Q: How does a binder grip a site with a glycine-rich loop, where much of what is on offer is backbone, next to a helix mixing hydrophobic and charged side chains? The target is a PTS EIIB type-2 domain-containing protein from Eubacteriales.

Target: MYKIMTICVNGVGTSIMAKKLVSNSISELGYNIKDIEIDETSFSKVETVSCDLLITTAGLGERIPDSVRSHIDVVTVVNMISGKEKMKEALKPYLEKAANDGLISKK

Starting minibinder: SREKRIELFRSAIEEFRKYAPDYEDEFSEEINLFQAFADTGDPAVFSDFFGDEDEDEIDEFLEELAEEFASDIRDFIAELRQ

Computed backbone of the complex, before any changes:
Amino acid sequence: MYKIMTICVNGVGTSIMAKKLVSNSISELGYNIKDIEIDETSFSKVETVSCDLLITTAGLGERIPDSVRSHIDVVTVVNMISGKEKMKEALKPYLEKAANDGLISKK
Amino acid sequence: SREKRIELFRSAIEEFRKYAPDYEDEFSEEINLFQAFADTGDPAVFSDFFGDEDEDEIDEFLEELAEEFASDIRDFIAELRQ
Repeated sequence: MYKIMTICVNGVGTSIMAKKLVSNSISELGYNIKDIEIDETSFSKVETVSCDLLITTAGLGERIPDSVRSHIDVVTVVNMISGKEKMKEALKPYLEKAANDGLISKK
Repeated sequence: SREKRIELFRSAIEEFRKYAPDYEDEFSEEINLFQAFADTGDPAVFSDFFGDEDEDEIDEFLEELAEEFASDIRDFIAELRQ
């Protein structure tokens, strides 16, 4: 199971929206969403995060420790609840890598 | 119901503006989007979040979103009072 985690600064209603935006973007790129688990975590837990891909904002992305970046792919976007086309663009190379590695499949 | 769902968004926004007005700029994108939905009742304001979903799937998502938004607002305001 390919695991994606999202981190936002603060959210009033954003965890469901971010997951939905990521899920819809993956589906529109042509990948099986059944191969992918999407969950959220907080920046305070970032040093212990366990996932294949971490999605966050540009501001928080600059603060992610090198120890995390050394073993987890990190993607940054302007914000987590808008810009589906920018989310798709950001995810595309990582989803292609995961598919080439046999972790996910195309629909 | 759709009417109850709209009222959840509306009441949560009113509560946020009453108790946390200094934070409106920080959450402006969320608040503006939810206000647009509360004003129109039109799920098309969330069009970026849907692809092939049918009406039942959209209704389920919006029900979950309304509950999370109301809960998040209550929690945020409670944190401000500590």

A: It needs close packing, with partners for the polar groups it covers. Here the binder's second and fourth helices flank the target's Gly11–Thr14 loop, while binder Phe49 lies against target Met17, Lys20, Leu21 and Ile81. All structures and binding changes are computed predictions, not measurements.

Q: Does the binder substitution Ile73→Thr hurt binding?

A: No, it is predicted to help. Ile73, in the fourth helix, packs against target Val12, which the smaller threonine only grazes. Binder Glu30 gains a hydrogen bond to target Thr14, so less bulk may let the loop settle better. This becomes the parent sequence.

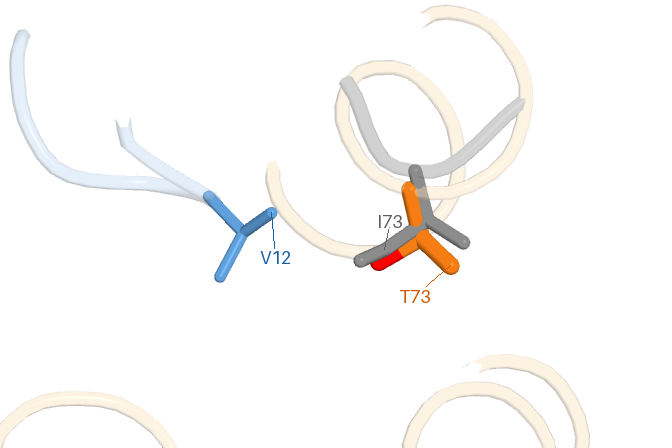
Ile73→Thr beside target Val12, with the old side chain gray, the new one orange and target residues blue. Only one of the repeated predictions is pictured each time, with dashes for its possible hydrogen bonds; the text goes by what most predictions agree on, which may be fewer bonds.

Q: How does Phe69→Lys with Thr73→Ile alter recognition?

A: Predicted recognition worsens sharply, and no reliable pose emerges. Phe69, also in the fourth helix, covers target Val12, where a charge is probably unwelcome, though restoring Ile73 may contribute. The parent stays.

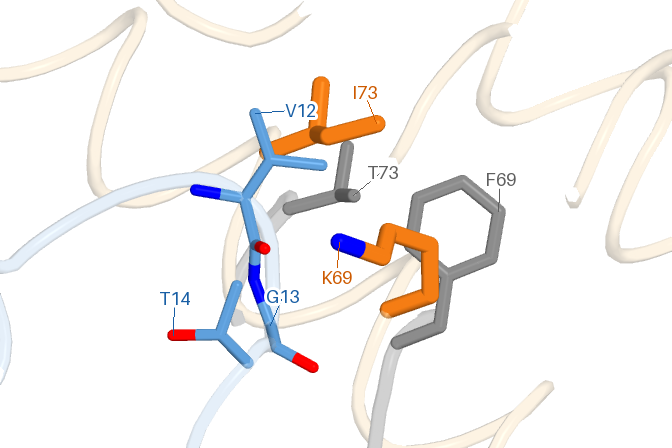
Phe69→Lys and Thr73→Ile near target Val12, Gly13 and Thr14.

Q: Does the design with Glu29→Tyr and Glu30→Gln hold on more tightly?

A: In the model, yes. In the second helix, Tyr29 trades a hydrogen bond to target Asn79 for packing on Ile81 and Ser82. Gln30 bonds to the backbone of target Val12 in place of Thr14, plausibly because an amide can donate hydrogen bonds. Either could explain the gain, and both carry forward.

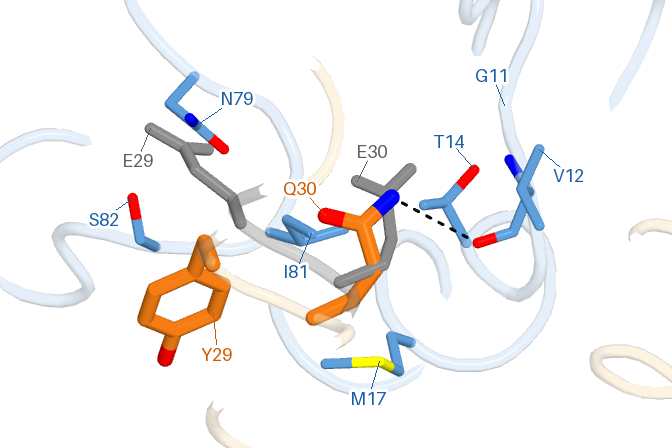
Glu29→Tyr and Glu30→Gln with target Val12, Thr14, Asn79, Ile81 and Ser82.

Q: Before I order Leu8→Ile with Phe27→His, does binding suffer?

A: No, predicted binding improves. First-helix position 8 has no stable target contact either way. In the second helix, Phe27 meets target Val12, whereas His27 also reaches Gly11. A smaller, polar ring may suit this exposed backbone, though its effect is not isolated. Both join the parent.

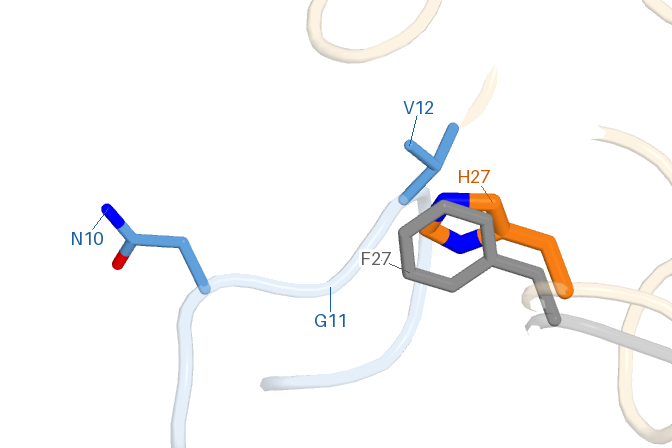
Phe27→His beside target Asn10, Gly11 and Val12.

Q: What do Phe50→Leu and Glu53→Asp do to recognition?

A: It is predicted to improve. In this binder loop, Leu50 gives up packing on target Lys20 and a backbone hydrogen bond to Asn24, while the shorter Asp53 keeps the salt bridge to Lys20. These contacts do not explain the gain. Both are kept.

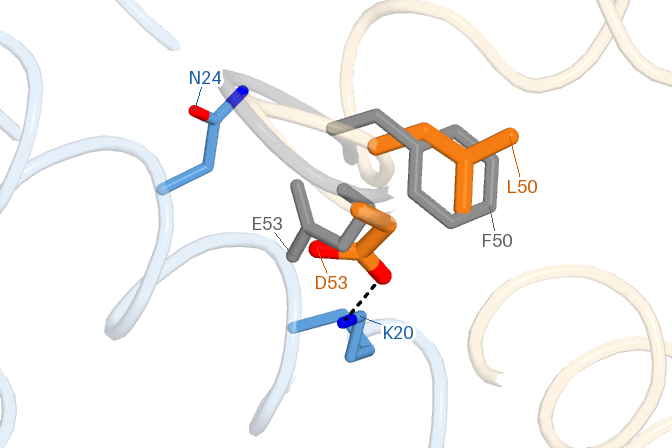
Phe50→Leu and Glu53→Asp near target Lys20 and Asn24.

Q: Is the grip tighter with Glu68→Tyr and Phe69→Gln?

A: No, the modelled grip loosens greatly. Fourth-helix Glu68 accepts hydrogen bonds from the backbone of target Thr14, Ser15 and Ile16, where a helix begins and a negative charge is well suited. Tyrosine loses all three, and Gln69 loses contact with target Gly13. Either could be costly, and both are dropped.

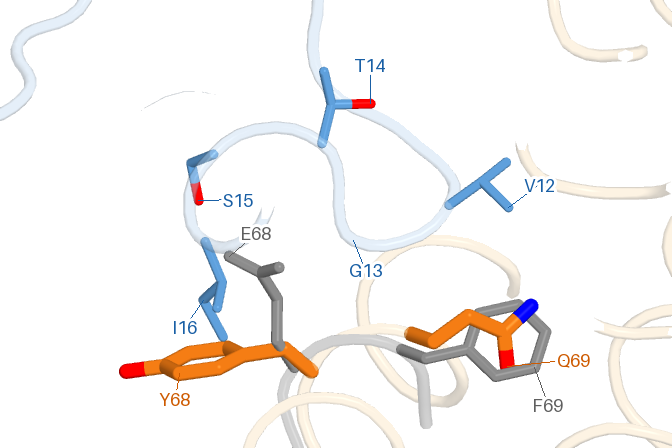
Glu68→Tyr and Phe69→Gln along target Val12 through Ile16.

Q: Would Tyr29→Lys with Phe61→His harm binding?

A: Yes, predicted binding suffers badly. Lys29 leaves target Ile81 and Ser82 for Asn79. Fourth-helix His61 gains a hydrogen bond to target Lys20 but loses the phenylalanine's packing on Ile16. The new polar contacts apparently cannot replace the lost hydrophobic ones. The parent stands.

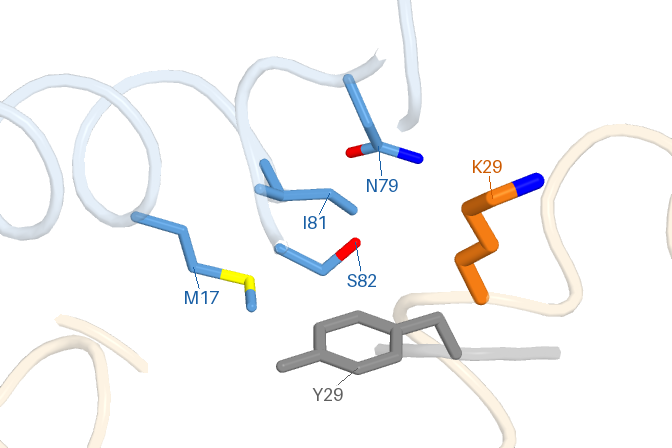
Tyr29→Lys near target Asn79, Ile81 and Ser82.

Q: How is recognition affected by Gln30→Met and Glu64→Asp?

A: It is computed to be far worse. Methionine packs on target Val12 and Gly13 but cannot make glutamine's backbone hydrogen bond, and it loses Thr14, Met17 and Ile81. Fourth-helix position 64 only brushes target Ile16 either way, making Met30 the likelier cause. Neither is kept.

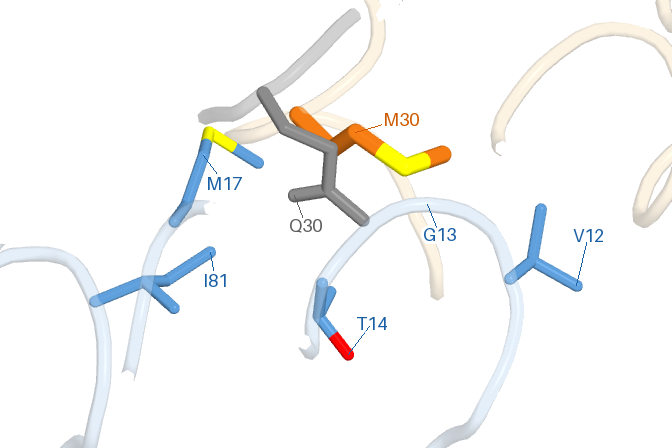
Gln30→Met among target Val12, Gly13, Thr14, Met17 and Ile81.

Q: Does Lys4→Arg tighten the hold?

A: The predicted hold stays similar. This first-helix substitution preserves the charge, and neither side chain steadily contacts the target. The parent keeps lysine.

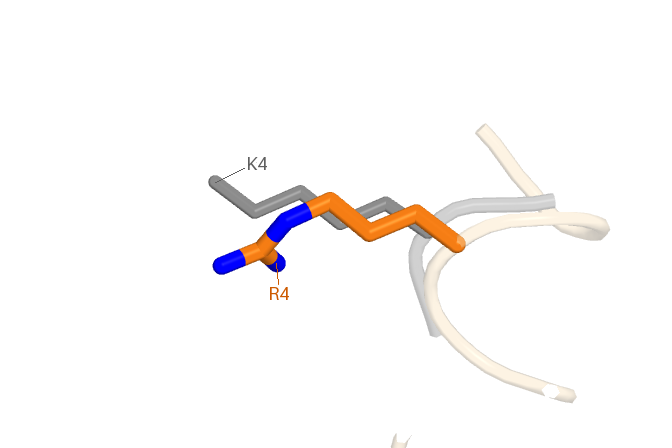
Lys4→Arg, with no target residue close enough to draw.

Q: Is there a binding cost to His27→Arg with Phe76→Leu?

A: Yes, binding is predicted to weaken. Arg27 bonds to the backbone of target Asn10 but loses the ring's packing on Gly11. Fourth-helix Leu76 only skims target Val12, which phenylalanine packs against. This design alone cannot separate the two, and neither carries forward.

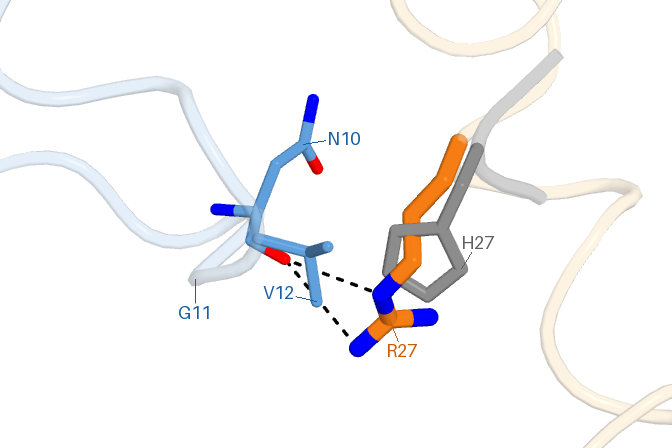
His27→Arg beside target Asn10, Gly11 and Val12.

Q: What happens to recognition with His27→Glu and Glu68→Asp?

A: It falls steeply in the prediction. Glu27 loses steady contact with the target. Asp68 keeps the charge and bonds to target Ser15, but loses the three backbone hydrogen bonds, presumably because it is one carbon shorter. Both are set aside.

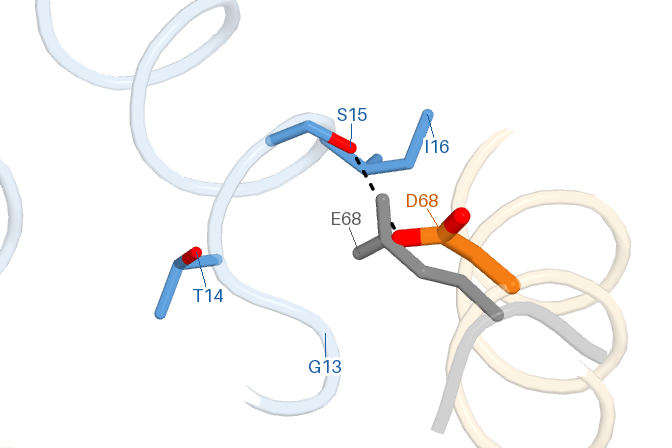
Glu68→Asp beside target Gly13, Thr14, Ser15 and Ile16.

Q: Does the binder hold on better with Asp52→Glu and Phe69→Tyr?

A: No, its modelled hold is much weaker. Loop position 52 has no consistent target contact either way. Tyr69 still covers target Val12 and Gly13, but binder Phe34 loses Gly13 and Gln30 loses target Met17. The hydroxyl may disturb a snug, nonpolar pocket, consistent with the lysine and glutamine designs, though none changes position 69 alone. The parent stays.

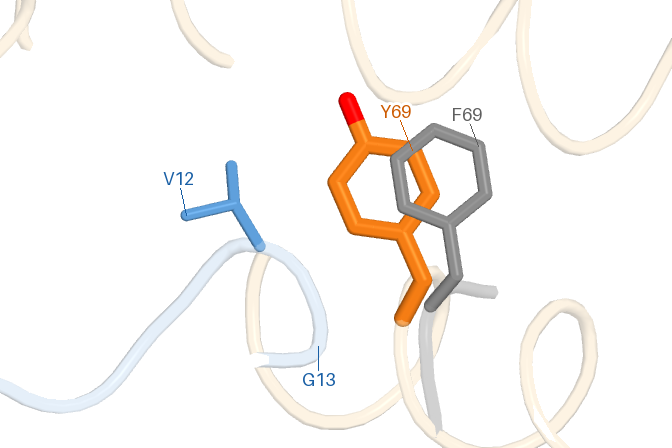
Phe69→Tyr against target Val12 and Gly13.

Q: Would Phe76→Leu by itself hurt binding?

A: No, it is predicted to be essentially neutral. Leucine loses the packing on target Val12, so that contact seems dispensable, which points to Arg27 in the earlier pair. The parent retains Phe76.

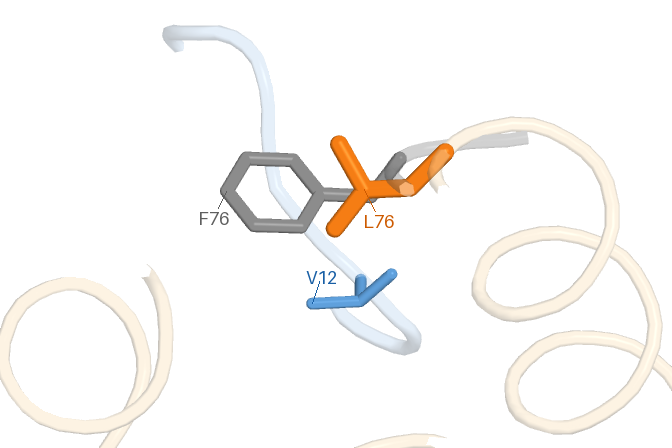
Phe76→Leu near target Val12.

Q: How does Leu33→Ile change recognition?

A: Predicted recognition is about the same. Both isomers sit in the second helix and just graze target Met17, so branching probably matters little. Leucine remains.

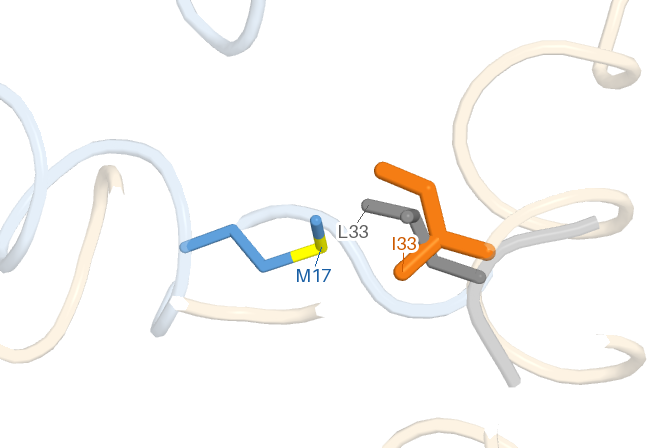
Leu33→Ile near target Met17.

Q: Does Thr73→Phe give a firmer grip?

A: No, the computed grip is far looser. The ring makes no more contact with target Val12 than threonine does, and binder Phe34 loses target Gly13. Together with the isoleucine result, this suggests that bulk here disturbs the fit around the loop. Threonine stays.

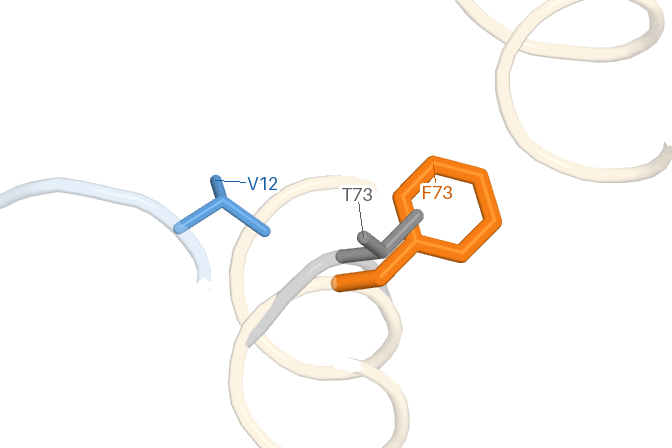
Thr73→Phe near target Val12.

Q: Do Gly51→Asp and Phe61→Trp hurt binding?

A: Yes, predicted binding declines. Trp61 adds packing on target Met17. In the binder loop, Asp51 packs on target Asn24 and forms a salt bridge with Lys84, but approaches the like charge of target Glu28. Binder Asp48 loses its own bonds to Asn24 and Lys84. Repulsion or displacement may outweigh the additions, and neither substitution is kept.

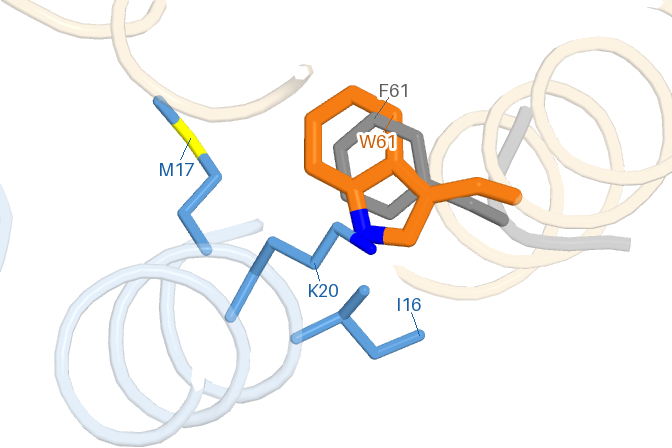
Phe61→Trp against target Ile16, Met17 and Lys20.

Q: Which design is best overall?

A: The one carrying Leu8→Ile, Phe27→His, Glu29→Tyr, Glu30→Gln, Phe50→Leu, Glu53→Asp and Ile73→Thr. It is predicted to bind far better than the start, with a confidently modelled interface.

Final design: SREKRIEIFRSAIEEFRKYAPDYEDEHSYQINLFQAFADTGDPAVFSDFLGDDDEDEIDEFLEELAEEFASDTRDFIAELRQ

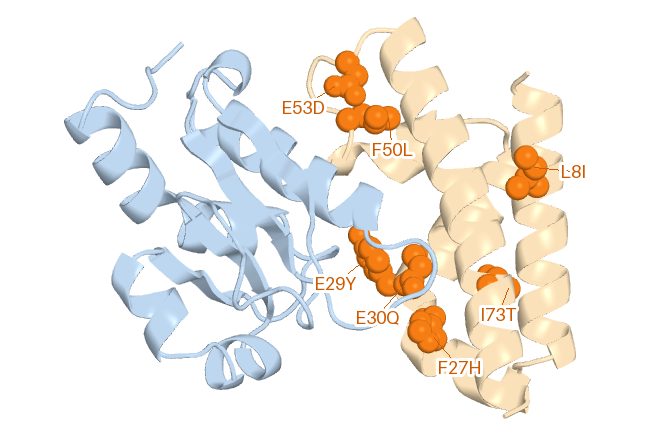
The final complex, with the target pale blue, the binder pale orange and side chains differing from the start as orange spheres.

Q: What does this target want from a binder?

A: The predictions favor polar partners for its backbone, surrounded by well-fitted rings, although much of the evidence comes from paired substitutions. Binder position 68 wants an acid long enough to reach the backbone of target Thr14 through Ile16, and position 30 an amide for that of Val12. His27 and Phe69 cover the target's loop, with a small residue such as threonine at 73. Tyr29 packs on target Ile81, and Phe61 on Ile16 and Lys20.

Binder Phe34 and Phe49 pack on target Met17 and Asp72 bonds to the Gly13 backbone, though none is varied here. Acids at binder positions 48 and 53 pair with target Lys84 and Lys20.

The predictions argue against bulk at 73, polar groups at 69, charged side chains at 27, shortening Glu68, and probably an acid near target Glu28. Conservative changes at 4, 33 and 76 make little predicted difference.